The target was the exodeoxyribonuclease 7 small subunit from Lentisphaerota.

Target sequence: MAEKEMSFEKALERLEAIVNTMENKKLPLDDMIKNYEEGKKLTDFCSKKLTDFEKKIEILVKETDKGPVWSEFKNN

Starting nanobody, numbered sequentially along the chain: EVQLVESGGGLVQPGGSLRLSCAASGVTSPLYRMGWFRQAPGKGREFVATHFERGAFGRTNYADSVKGRFTISRDNAGNSVYLQMNSLRAEDTAVYYCLFVELSDDPDEDPKLYWGQGTQVTVSS

All structures and binding effects were computed, and none was confirmed by experiment.

For binder mutations Phe57 to Leu and Leu103 to Val, the predicted verdict was strongly unfavorable. Phe57, in CDR2, had packed between target helices against Leu12, Leu15, Thr43, Cys46, Ser47 and Leu50, while Leu103, in CDR3, met target Phe53. Smaller side chains may have underfilled these sites, but the variant could not be placed reliably.

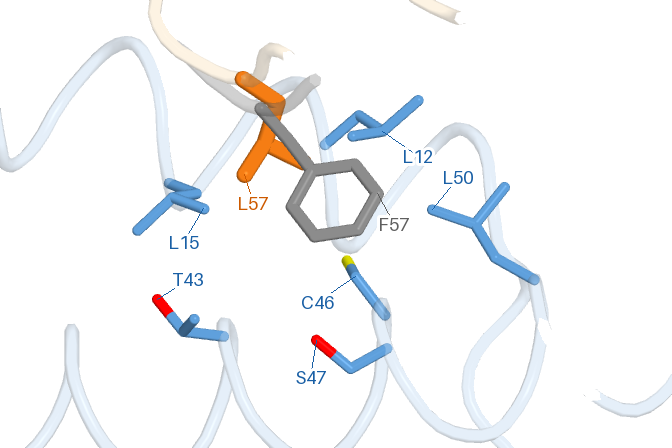
Phe57 to Leu near target Leu12, Leu15 and Leu50, with the old side chain gray, the new one orange and target residues blue. In every panel, a dashed line is a polar contact in that particular model; only those that persist from model to model count as bonds in the text.

Mutating Phe52 to Tyr and Arg54 to Lys in CDR2 weakened predicted binding. Phe52 had lain against target Phe8, Leu12 and Leu50, and Arg54 formed salt bridges with target Glu9 and Glu13. A hydroxyl might suit that nonpolar patch poorly, although the new arrangement was uncertain.

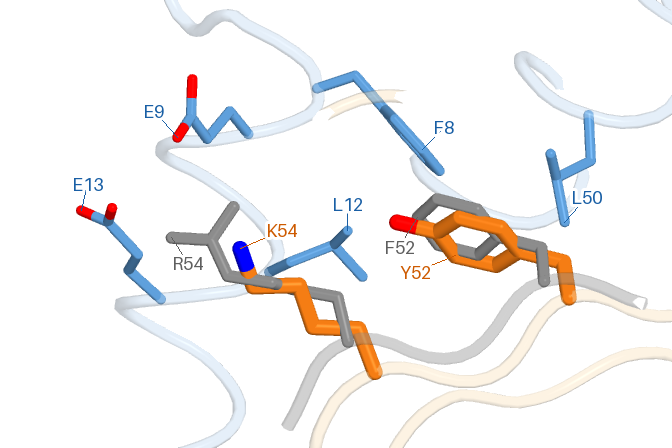
Phe52 to Tyr and Arg54 to Lys near target Phe8, Glu9 and Glu13.

A variant combining Leu31 to Phe, Arg54 to Tyr and Leu113 to Lys was predicted to bind much less tightly than the best design so far. Binder Leu31 had touched target Phe8 and Glu9, and binder Leu113 had covered target Leu60. Bulk and charge changed together, and no dependable model emerged to separate their effects.

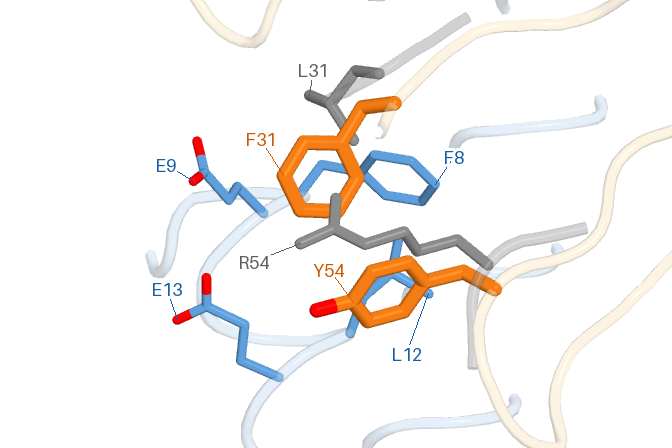
Arg54 to Tyr and Leu31 to Phe near target Phe8, Glu9 and Glu13.

The Leu103 to Trp, Leu113 to Val variant was a much weaker predicted binder. These CDR3 leucines had contacted target Phe53 and Leu60, respectively. Both replacements were hydrophobic, suggesting that shape mattered, though their placement was unresolved.

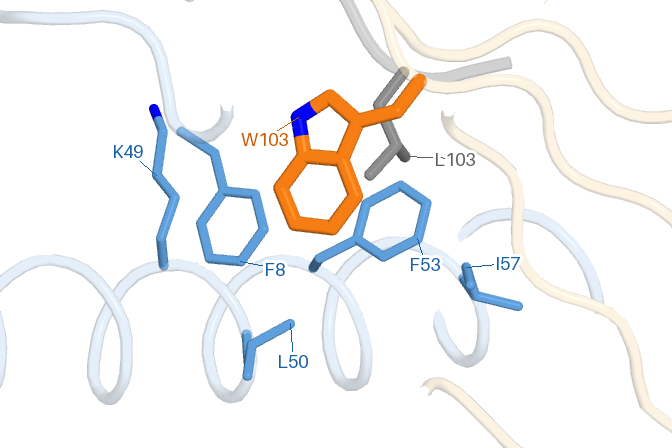
Leu103 to Trp near target Leu50, Phe53 and Ile57.

For Arg59 to Asn with Leu113 to Phe, the computed verdict was strongly unfavorable. Binder Arg59 had hydrogen-bonded to target Thr51 and the Ser47 backbone and formed a salt bridge with target Glu54. Short, neutral asparagine was unlikely to reproduce this network, but the complex was too uncertain to exclude a contribution from Phe113.

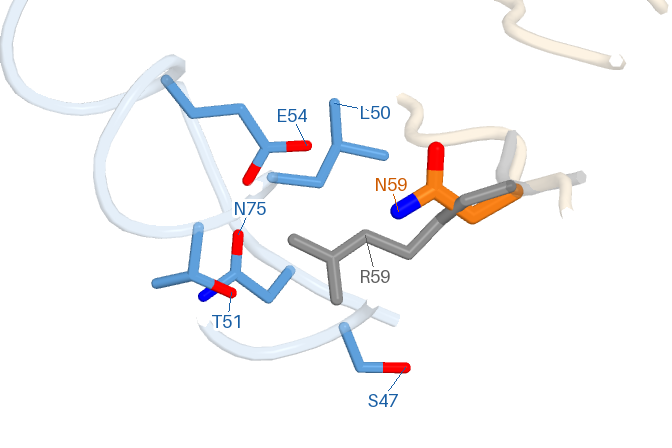
Arg59 to Asn, overlaid on the earlier pose, near target Ser47, Thr51 and Glu54.

Together, Gly55 to His, Asp105 to Ser and Pro111 to Met reduced predicted binding. Binder Gly55 had grazed target Glu16, and Pro111 rested on target Lys56 and Leu60. Binder Asp105 had hydrogen-bonded to the backbone of target Phe8 and Glu9. Losing those bonds may have outweighed any relief of repulsion from Glu9, although the new contacts were undetermined.

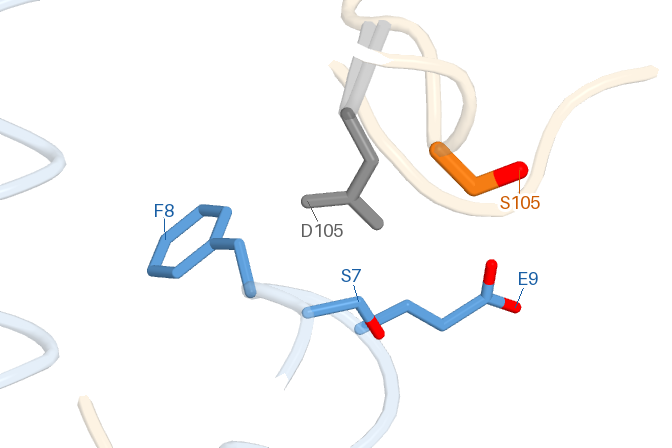
Asp105 to Ser, overlaid on the earlier pose, near target Ser7, Phe8 and Glu9.

The variant carrying Phe57 to Ser, Leu103 to Ile and Ser104 to Gly was expected to bind far less tightly. Serine could hardly fill the hydrophobic pocket that binder Phe57 had occupied. The other mutations altered CDR3 beside target Phe53, and without a reliable structure their share was unknown.

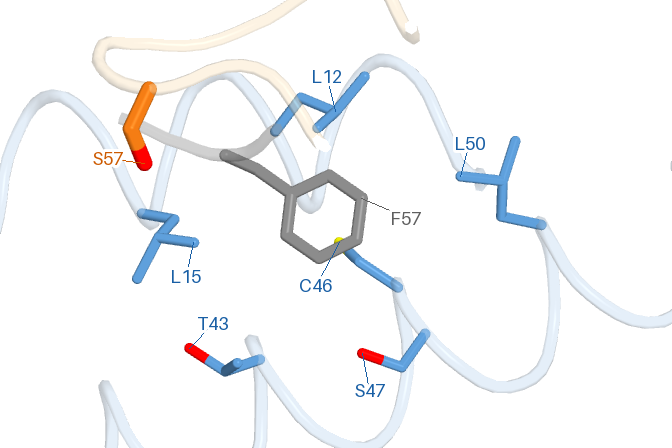
Phe57 to Ser, overlaid on the earlier pose, near target Leu12, Leu15 and Leu50.

Arg33 to Leu, Phe52 to Trp and Arg59 to Phe gave a weaker predicted binder. Both binder arginines had formed salt bridges with target Glu54, which neither replacement could do. Tryptophan may also have crowded target Phe8 and Leu12, but no clear binding mode was obtained.

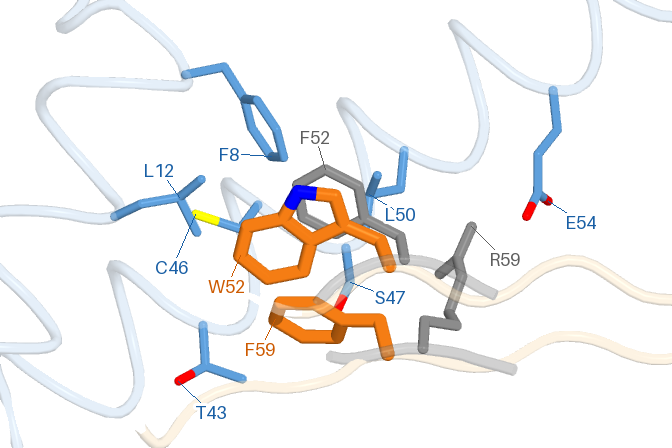
Arg59 to Phe and Phe52 to Trp near target Phe8, Leu50 and Glu54.

The predicted verdict on Pro30 to Met, Ala56 to Ser and Phe57 to Ile was strongly unfavorable. Binder Pro30 had only brushed target Glu9, whereas Ala56 packed against target Val19. The variant's position was uncertain, but a poor isoleucine fit in the Phe57 pocket was plausible.

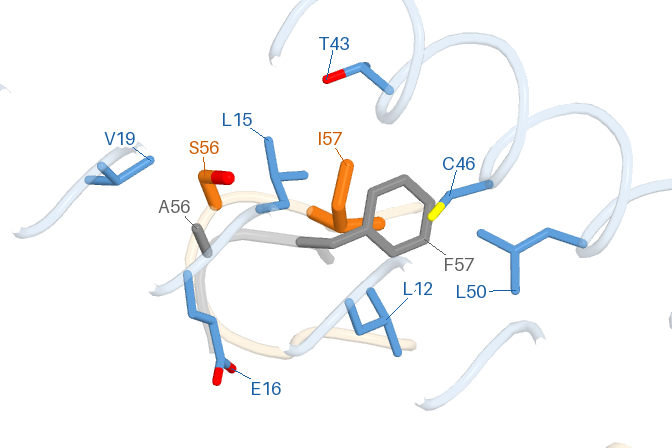
Phe57 to Ile and Ala56 to Ser near target Leu15, Val19 and Leu50.

Combining Pro30 to His, Gly55 to Lys and Phe57 to Ser greatly weakened predicted binding and left the complex poorly defined. The first two binder positions had made only marginal contact, with target Glu9 and Glu16. Removal of the Phe57 ring again accompanied a large loss, although it was never tested alone.

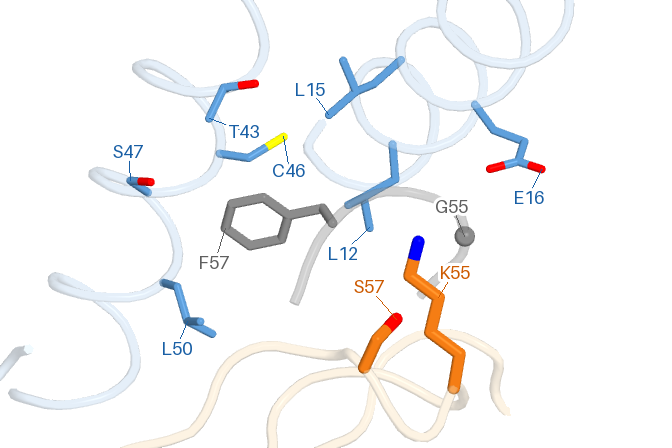
Phe57 to Ser and Gly55 to Lys, overlaid on the earlier pose, near target Leu15, Glu16 and Leu50.

The Arg54 to Phe, Arg59 to Lys variant was predicted to bind much less tightly. Phenylalanine could not pair with target Glu9 and Glu13. Lysine kept the charge but lacked the branched guanidinium group that probably helped binder Arg59 link target Ser47, Thr51 and Glu54. No trustworthy structure was available to check either explanation.

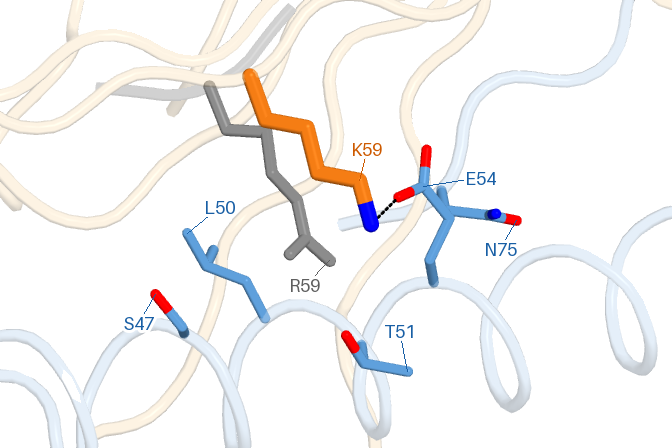
Arg59 to Lys near target Ser47, Thr51 and Glu54.

Pro30 to Ser with Ser104 to Asn gave a stronger predicted binder and became the best design so far. Before and after, these binder positions only skimmed target Glu9 and Phe53, respectively. Elsewhere, binder Asp110 gained packing on target Leu60, while binder Ala56 lost its backbone hydrogen bond to target Glu16. The contacts did not clearly explain the gain.

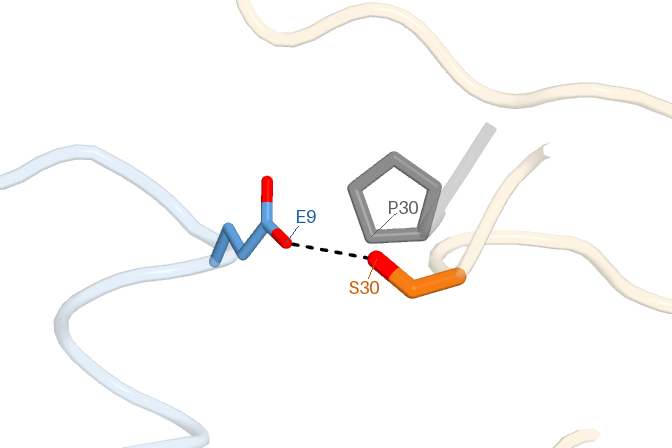
Pro30 to Ser beside target Glu9.

For Arg33 to Ile, Val101 to Ala and Lys112 to Arg, added to that design, the predicted verdict was strongly favorable, and all three were carried forward. Binder Arg33, in CDR1, had by then been packing on target Ile57 without its Glu54 salt bridge. Isoleucine contacted both Ile57 and target Leu50. Binder Ala101 retained contact with Ile57, and position 112 made no lasting contact in either form. Binder Leu113 also reached Ile57, and Asp105 gained a hydrogen bond to target Ser7. Better nonpolar packing probably contributed, but no single mutation could be credited.

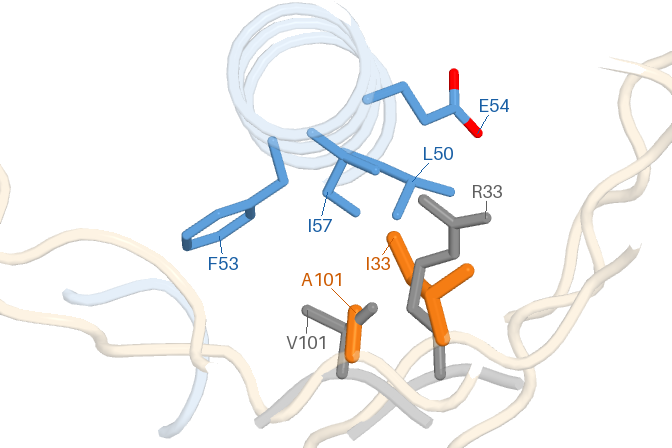
Arg33 to Ile and Val101 to Ala near target Leu50 and Ile57.

Phe57 to Tyr, Gly58 to Ala and Glu109 to Val had little effect on predicted binding and were not retained. Binder Tyr57 kept most of the pocket contacts and hydrogen-bonded to the target Ser47 backbone, suggesting that either aromatic ring could serve. Binder position 58 stayed clear of the target, and position 109 lost a marginal contact with target Lys56.

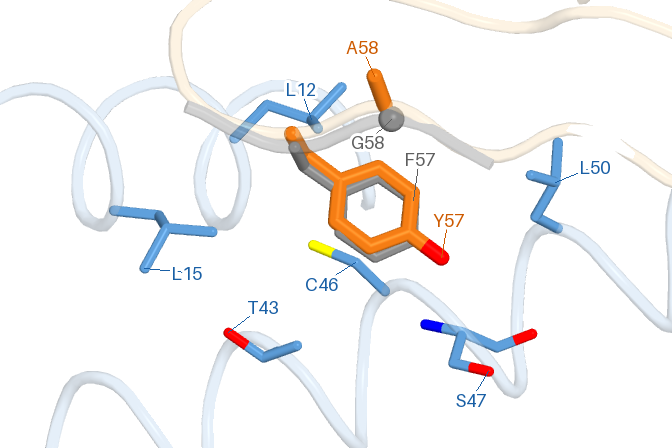
Phe57 to Tyr and Gly58 to Ala near target Leu12, Leu15 and Ser47.

The Asp110 to Val, Pro111 to Leu variant was predicted to bind about as tightly as the best design so far, which was kept. Binder Leu111 held on to target Lys56 and exchanged Ile57 for Phe53 and Leu60. Binder position 110 lost target Leu60 and Leu113 lost target Ile57, so gains and losses may have canceled.

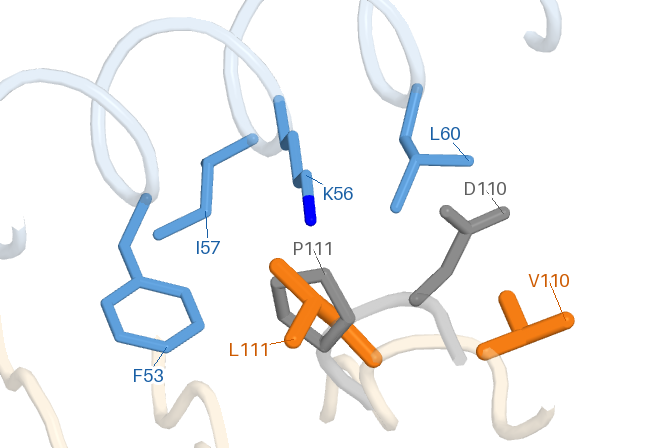
Pro111 to Leu and Asp110 to Val near target Phe53, Lys56 and Leu60.

The Ser30 to Gly, Arg54 to Tyr variant was essentially no different in predicted binding and was set aside. Binder Gly30 lost the faint contact with target Glu9. Binder Tyr54 gave up the salt bridges but packed on target Leu12 and Glu13. Binder Leu31 gained target Glu9 and Leu12, and Ala56 recovered its bond to Glu16, perhaps compensating, while Asp105 lost its bond to Ser7. The salt bridges therefore appeared dispensable in this background.

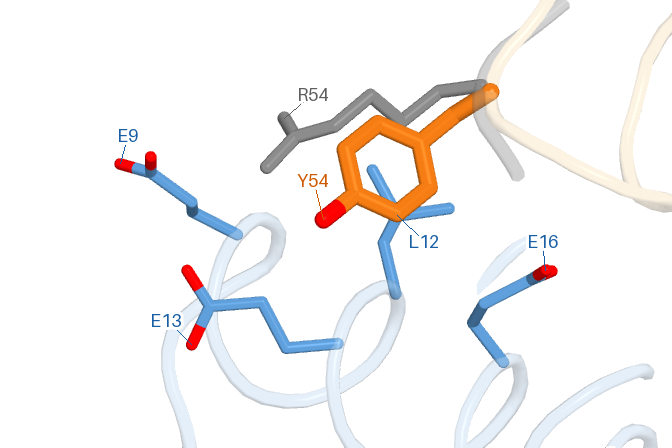
Arg54 to Tyr near target Glu9, Leu12 and Glu13.

The best design overall carried Pro30 to Ser, Arg33 to Ile, Val101 to Ala, Ser104 to Asn and Lys112 to Arg. It was predicted to bind far better than the starting nanobody, with moderate confidence in its interface.

Final sequence: EVQLVESGGGLVQPGGSLRLSCAASGVTSSLYIMGWFRQAPGKGREFVATHFERGAFGRTNYADSVKGRFTISRDNAGNSVYLQMNSLRAEDTAVYYCLFAELNDDPDEDPRLYWGQGTQVTVSS

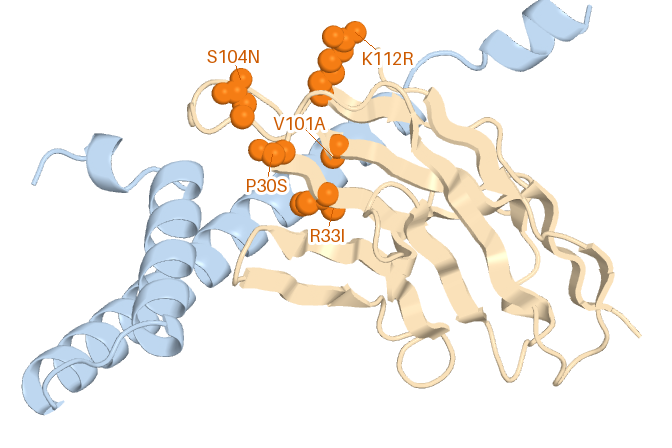
The final complex, with the target pale blue, the binder pale orange and the mutated side chains as orange spheres.

The predictions favored hydrophobic coverage of the target's helices: Phe or Tyr at binder position 57 in the pocket around target Leu12, Leu15 and Leu50, Phe52 against target Phe8, and Leu103 against target Phe53. They also favored compact nonpolar residues at binder positions 33 and 101 over target Ile57, with Leu113 reaching target Leu60 and framework Phe37 and Trp115 covering target Val61. The preferred polar contacts were binder Arg59 with target Ser47, Thr51 and Glu54, and binder Asp105 with target Ser7 through Glu9, while position 54 accepted Arg or, in the improved design, Tyr. Although mutations were only tested in combination, the predictions argued against nonaromatic residues at binder position 57, enlarging Phe52, and replacing Arg59, Leu103 or Leu113.